The target is the bacterial IS66 family insertion sequence element accessory protein TnpB.

Target sequence: MRATSSFSEIYLYRPHVDMRKSINGLSQIVAEELKQNPCEGGLFVFISRDRATLKTLSWDNSGFALWRKRLEKEKFHWLKSTLEDSLAISYEQLDLLLSGLDIEKVKPHEKLSFQVFS

Starting minibinder sequence: GARRRRLELPVLERGRSRRALAEVSWEVSGGVLELRIRPADPDADVDFDDLAPGSTPQEVYDRGDEYVLLIPAESRAARALLERLRR

Predicted structure:
Amino acid sequence: MRATSSFSEIYLYRPHVDMRKSINGLSQIVAEELKQNPCEGGLFVFISRDRATLKTLSWDNSGFALWRKRLEKEKFHWLKSTLEDSLAISYEQLDLLLSGLDIEKVKPHEKLSFQVFS
Amino acid sequence: GARRRRLELPVLERGRSRRALAEVSWEVSGGVLELRIRPADPDADVDFDDLAPGSTPQEVYDRGDEYVLLIPAESRAARALLERLRR
């Protein structure tokens, strides 16, 4: 997967998804359930019912990219309070989620920025 | 170097797994097994979870007429695939 900061928009799909779905099945969710264009530069994040498997779908310059991560003994923390079928999140929140943290319970750190001084 | 084989691969059709013919080439480099998969039907929804079970992380790129699958070379899935491809 490209660096998370390279994506213009990041969306979590709140409902659990059958992880047998691959590129075509997941792009269909984006188009039909979310009414969004899966080819317009967003990253869409999907979770299994047991929360052990996470998949991401994005469009790079020439096609879809699917990334999959499975945890052996732990589970991803997922959304409990969101009512919408999608939640827009920041790159920092995605990095926290992928690191096994609960983005609803962890206060974001202030962004560390690198300033170029000339 | 890259090798080529013709194999039956799992594809998804309305949530059920089916077999479909594909041309597969592969290369191992830098601890990664790269598979290039050209299904006979280029719109086939290849079941990568059945093809490479338990591999993590897994990356798949759709390049129109082929898929590119990247998995860790030392994974059980990669070893099983290499056994099939090298027969």

All structures here are predictions, and the effect of each substitution is inferred from computation rather than measured.

## Mutant 1: D45L

Binder Asp45 sits in a loop, just brushing target Ser22 and Asn24. With leucine in its place, the modelled interface deteriorates sharply, and the binder can no longer be placed with confidence. Such light contacts hardly explain so large an effect, though a greasy side chain may suit these polar neighbours poorly. The starting design remains the running best.

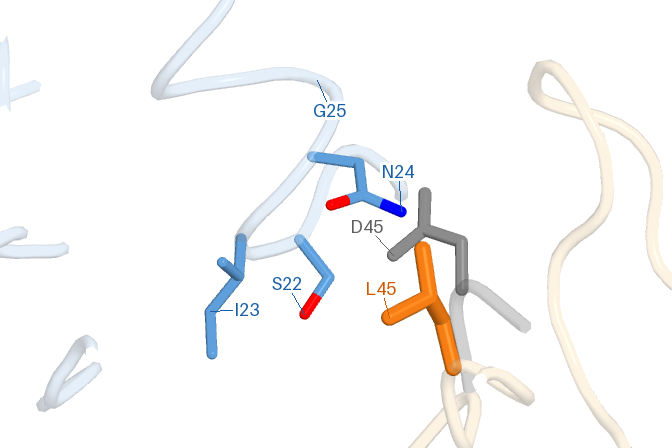
D45L, with the old side chain in gray, the new one in orange, and target Ser22, Ile23, Asn24 and Gly25 in blue. These views use one predicted model apiece and draw its polar contacts as dashes; a bond that most other predictions lack is treated as absent in the text.

## Mutant 2: Q58W

Gln58, on the binder's fourth strand, rests against target Arg68 and shares a backbone hydrogen bond with it. Substituting tryptophan improves the modelled interface, making this the running best.

Trp58 keeps both contacts and also reaches target Leu66. Its broad ring probably covers the leucine and the hydrocarbon stem of the arginine better than glutamine can. The preceding binder loop adjusts too: Gly54 and Thr56 take over from Ser55 in making backbone hydrogen bonds to Arg68, and Thr56 loses its bond to target Arg70.

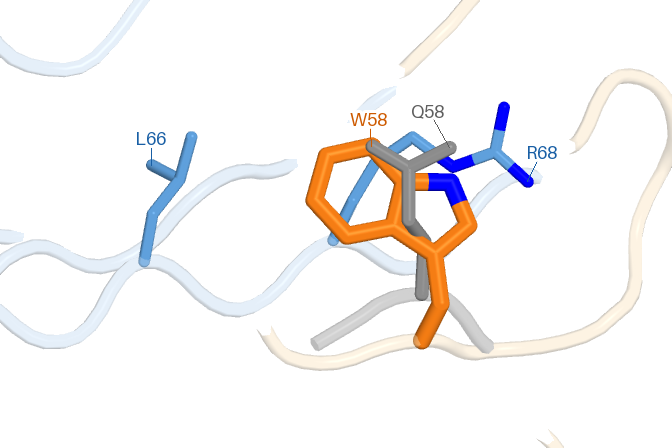
Q58W beside target Leu66 and Arg68.

## Mutant 3: G54R

Arginine replaces binder Gly54, the loop residue whose backbone now bonds to target Arg68. The modelled interface deteriorates, so glycine stays. The backbone bond survives, but the new side chain lies against target Arg70, where repulsion between positive charges likely outweighs the added packing.

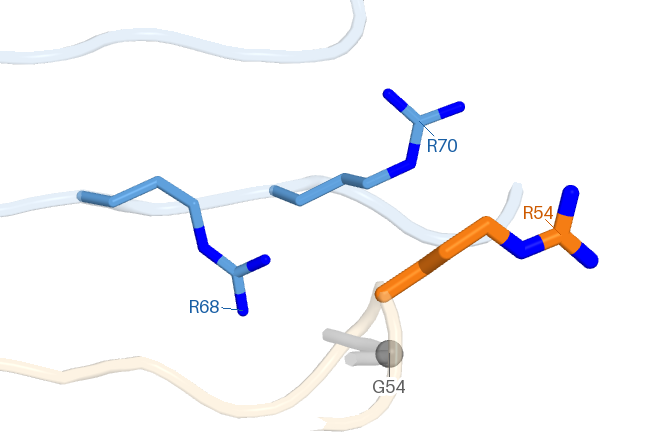
G54R with target Arg68 and Arg70.

## Mutant 4: F48L

Binder Phe48, a loop residue that only grazes target Ser22, becomes leucine. The modelled interface deteriorates and the substitution is dropped. Leu48 finds no stable partner on the target, and binder Asp45 loses its packing against target Asn24. The effect may therefore be indirect, through the way the loop sits.

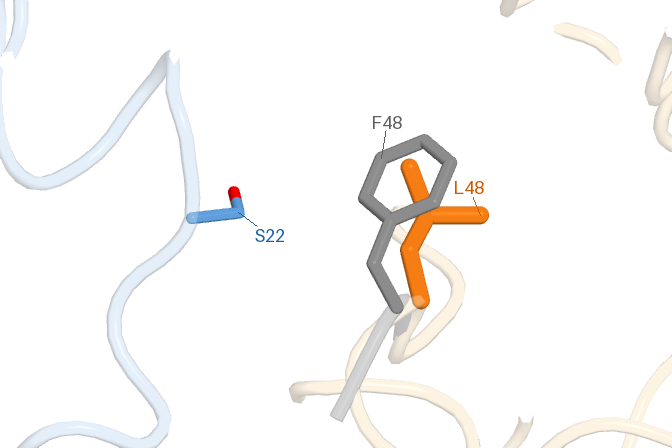
F48L near target Ser22.

## Mutant 5: W58E

Glutamate takes the place of binder Trp58, which covers target Leu66 and Arg68. The modelled interface deteriorates severely, leaving no reliable binding arrangement. An acid beside an arginine can look attractive, but losing the ring and bringing a charge next to leucine probably costs far more. Trp58 is retained.

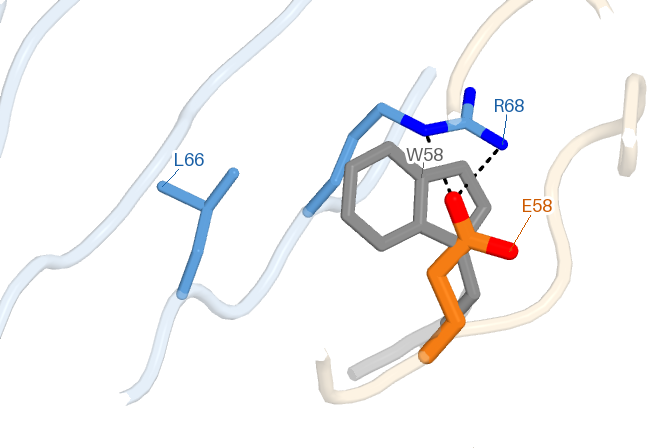
W58E alongside target Leu66 and Arg68.

## Mutant 6: E59W

Next along the binder strand, Glu59 hydrogen bonds to the backbone of target Met1 and leans on Met1 and Trp67. When it becomes tryptophan, the modelled interface deteriorates. The ring touches target Trp67 and Ser118 but gives up both Met1 contacts, suggesting that the polar link is worth more than extra bulk. Glu59 stays.

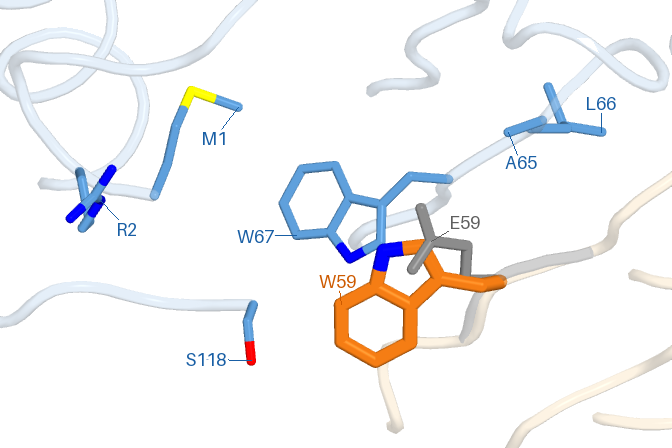
E59W among target residues including Met1, Trp67 and Ser118.

## Mutant 7: D45E

In the running best, binder Asp45 rests against target Asn24. Glutamate keeps its charge and adds one carbon of length. The modelled interface improves, and D45E is carried forward with Q58W.

Glu45 lies against target Ser22 and Asn24 and hydrogen bonds to the backbone of Ile23 and Asn24, at the start of a helix. Backbone NH groups are typically exposed at such a spot, and the longer side chain seems to bring its carboxylate within their reach. Leucine could make no such bonds.

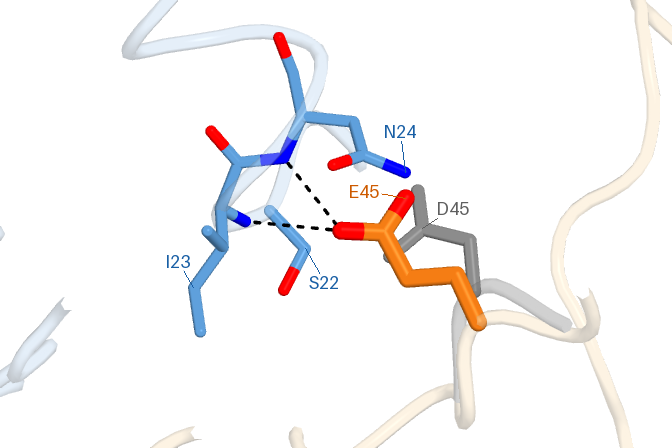
D45E with target Ser22, Ile23 and Asn24.

## Mutant 8: V60I

Val60, on the binder's fourth strand, pairs its backbone with target Leu66 and also packs against it. Isoleucine adds a single carbon, and the modelled interface deteriorates. Ile60 makes the same contacts, so they offer no explanation. The running best keeps valine.

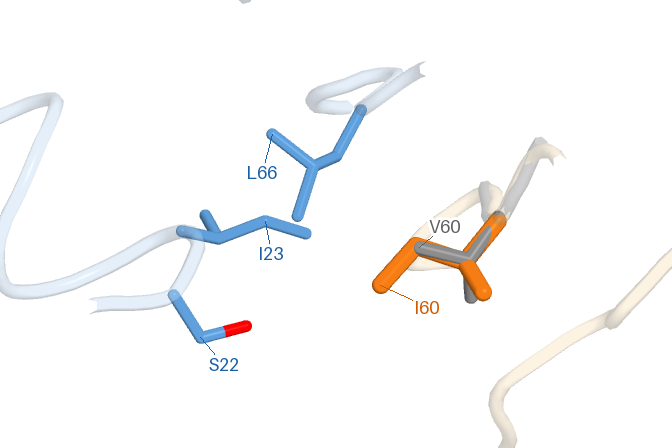
V60I near target Ser22, Ile23 and Leu66.

## Mutant 9: D49Y+P57F+E59V

Binder loop residue Asp49 forms salt bridges with target Lys55 and Arg68. On the binder strand, Pro57 touches target Trp67, while Glu59 contacts both Trp67 and Met1. They become tyrosine, phenylalanine and valine, respectively.

The modelled interface deteriorates sharply, with no dependable placement of the binder, and none of the substitutions is kept. Removing the acids that supply the salt bridges and the Met1 hydrogen bond is a plausible cause, but the individual effects cannot be separated.

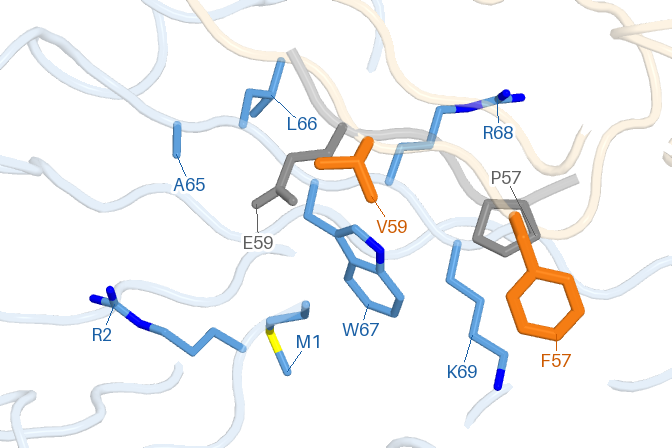
P57F+E59V with target residues including Met1, Trp67, Arg68 and Lys69.

## Mutant 10: A52R

Binder Ala52, whose loop backbone hydrogen bonds to target Arg68, changes to arginine. This makes the modelled interface deteriorate badly, and alanine stays. The hydrogen bond disappears and Arg52 brings its positive charge close to Arg68, which points to repulsion. Farther away, binder Arg63 loses its packing against target Ser62.

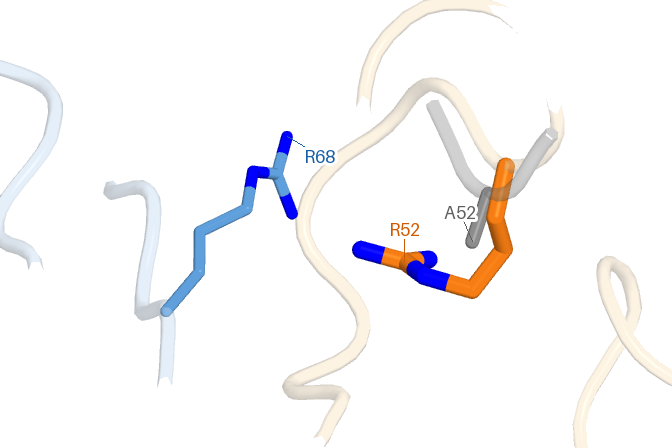
A52R beside target Arg68.

## Mutant 11: D49R

This substitution reverses the charge of binder Asp49, the salt bridge partner of target Lys55 and Arg68. The modelled interface deteriorates so far that the binder's position becomes uncertain. Attraction to those two basic residues has presumably turned into repulsion. The running best is unchanged.

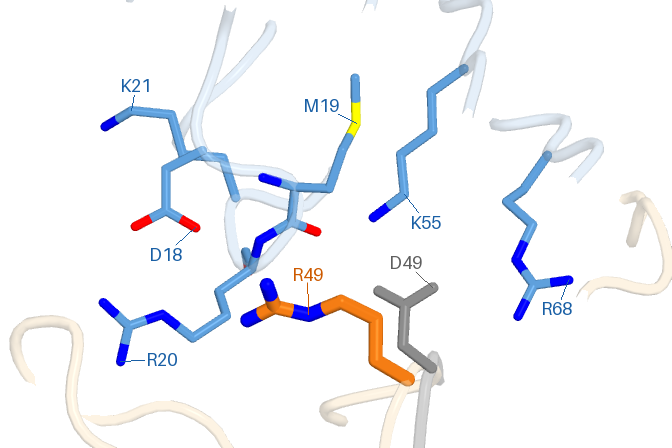
D49R laid onto the earlier design's pose, with target residues including Arg20, Lys55 and Arg68.

## Mutant 12: E45R+S55A+E59R

Arginines replace binder Glu45, which bonds to the target helix at Ile23 and Asn24, and binder Glu59, which bonds to target Met1. Alanine replaces binder Ser55, a loop residue touching target Glu72.

Together they make the modelled interface deteriorate steeply, and the mutant is set aside. No trustworthy complex emerges. Arginine cannot accept hydrogen bonds as glutamate does, which may account for the result, although no single substitution can be blamed.

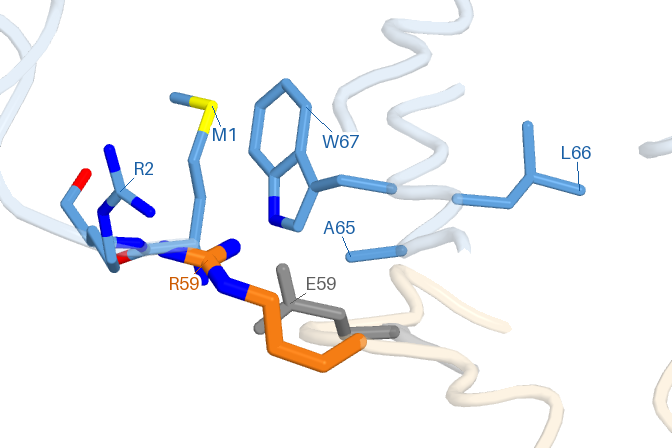
E59R superimposed on the earlier design's pose, near target Met1, Arg2 and Trp67.

## Mutant 13: G54Y+W58D+V60D

Binder Gly54, bonded through its backbone to target Arg68, becomes tyrosine. Binder Trp58 and Val60, which both lie against target Leu66, become aspartates. The modelled interface deteriorates heavily and the docking is no longer credible, so all three are discarded. Charges probably suit this hydrophobic patch poorly, as W58E suggests, though the tyrosine may contribute as well.

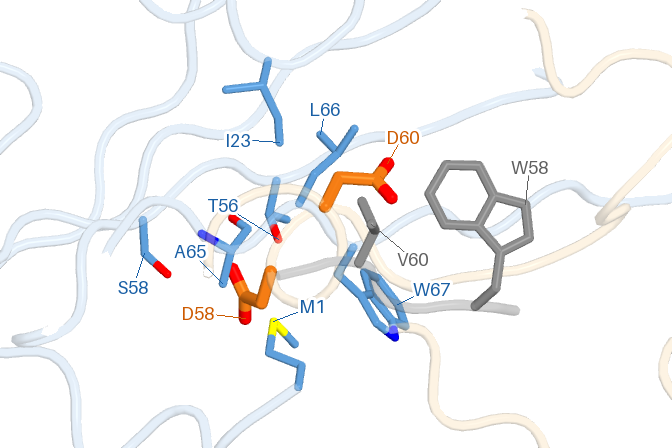
W58D+V60D laid onto the earlier design's pose, with target residues including Ile23, Leu66 and Trp67.

## Mutant 14: R63M

Just beyond the fourth strand, binder Arg63 forms a salt bridge with target Asp60 and touches target Ser62. With methionine here, the modelled interface deteriorates. Met63 holds no lasting contact with the target, and binder Val60 loses its packing against target Leu66. A long side chain apparently needs the positive charge to be useful here, and Arg63 stays.

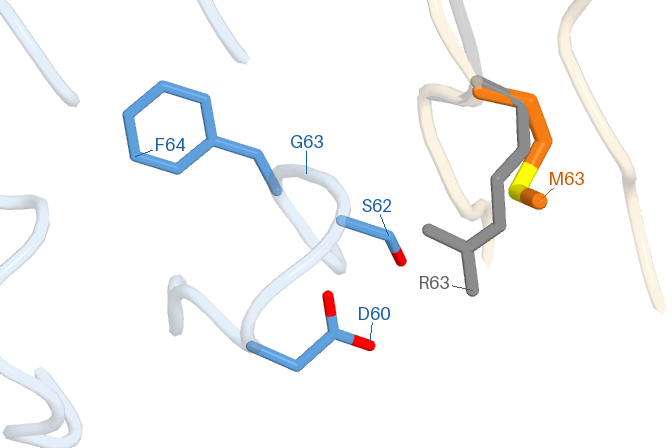
R63M near target Asp60, Ser62, Gly63 and Phe64.

## Mutant 15: D62Y

Tyrosine replaces Asp62, a binder strand residue whose backbone pairs with target Phe64. The modelled interface deteriorates greatly, so aspartate is kept.

Tyr62 preserves the backbone bond and adds contact with target Ile23. However, binder Arg63 loses its salt bridge to target Asp60, and binder Val60 no longer packs against target Leu66. Making room for the ring may push these neighbours out of position.

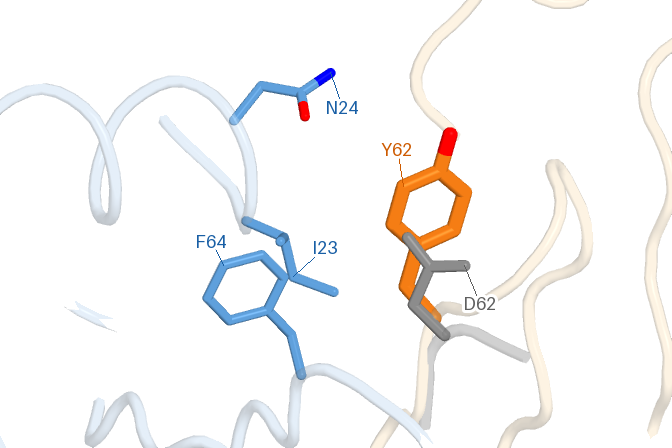
D62Y with target Ile23, Asn24 and Phe64.

## Mutant 16: W58E+E59Y+R63D

This mutant alters binder Trp58, which covers target Leu66 and Arg68; binder Glu59, which contacts target Met1 and Trp67; and binder Arg63, which pairs with target Asp60. The modelled interface deteriorates drastically, with no convincing bound position, and the running best stands.

W58E does comparable damage alone, so it could be sufficient. Losing the acid at binder position 59 and facing target Asp60 with another negative charge may add to the harm.

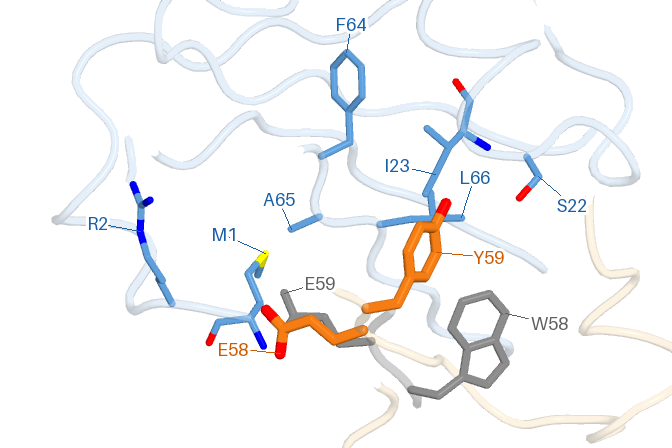
W58E+E59Y overlaid on the earlier design's pose, with target residues including Met1, Ala65 and Leu66.

## Mutant 17: F48P+D49E+P57S

Binder Phe48, in faint contact with target Ser22, becomes proline. Binder Asp49, bridging target Lys55 and Arg68, becomes glutamate, and binder Pro57, against target Trp67, becomes serine. The modelled interface improves, and all three substitutions enter the running best.

Glu49 keeps both salt bridges, while Pro48 only skims target Ser22 and Ser57 only skims target Arg68 and Lys69. The new contacts lie mostly elsewhere. Binder Glu45 gains packing against target Ile23 and a further hydrogen bond to Asn24. Binder Ser55 leaves target Glu72 and replaces binder Gly54 as a backbone partner of Arg68. The loop may settle more favorably against the target, but the credit belongs to the combination.

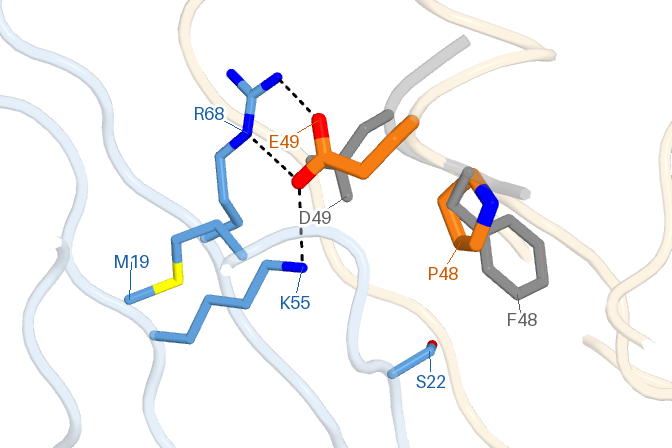
F48P+D49E with target Met19, Ser22, Lys55 and Arg68.

## Mutant 18: W58F

Binder Trp58 now lies against target Lys55, Leu66 and Arg68. Changing it to phenylalanine leaves the modelled interface essentially unchanged, and the running best keeps tryptophan.

Phe58 retains the Leu66 and Arg68 contacts, including the backbone bond, but misses Lys55. Binder Pro48, Ser55 and Val60 gain contacts with target Ser22, Arg70 and Ile23, respectively, while binder Glu45 loses its packing against Ile23. Either aromatic ring appears able to cover this patch.

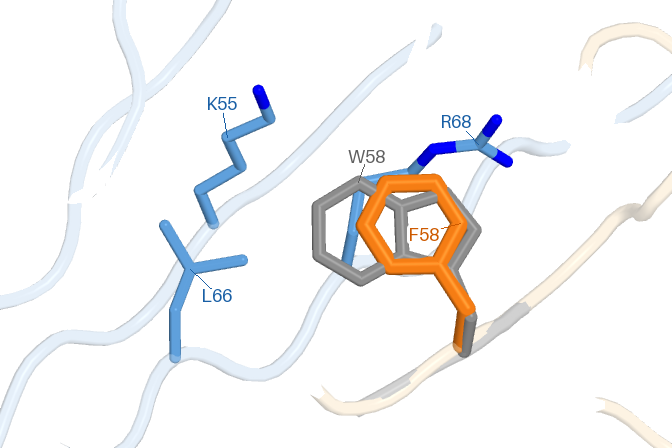
W58F beside target Lys55, Leu66 and Arg68.

## What the predictions favor

The best design overall is mutant 17, which carries D45E+F48P+D49E+P57S+Q58W. Its modelled interface is predicted with confidence and improves greatly on that of the starting design.

Final sequence: GARRRRLELPVLERGRSRRALAEVSWEVSGGVLELRIRPADPDAEVDPEDLAPGSTSWEVYDRGDEYVLLIPAESRAARALLERLRR

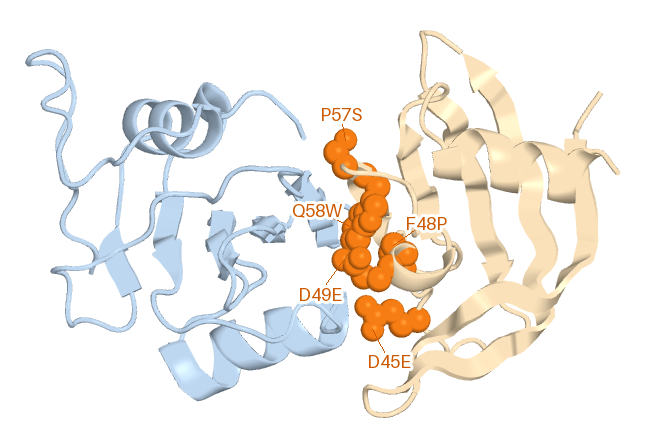
The whole final complex, with the target in pale blue, the binder in pale orange, and side chains that differ from the start as orange spheres.

The predictions favor a binder that lays a strand alongside the target's own, with the backbones of binder positions 58, 60 and 62 bonded to target Arg68, Leu66 and Phe64. Along that binder strand, position 58 does best with an aromatic ring, either tryptophan or phenylalanine, over target Leu66 and Arg68. Extra bulk is not generally rewarded: glutamate is preferred to tryptophan at 59, valine to isoleucine at 60, and aspartate to tyrosine at 62.

Charged residues in the binder's loops complete the modelled interface. Glutamate at 45 reaches the backbone of target Ile23 and Asn24, an acid of either length at 49 pairs with target Lys55 and Arg68, and arginine at 63 meets target Asp60.

The changes to avoid, by these predictions, are positive charges at binder positions 49, 52 and 54, near the target's basic cluster of Lys55, Arg68 and Arg70; acids over target Leu66; and hydrophobic replacements that remove the polar links at binder positions 45, 59 and 63.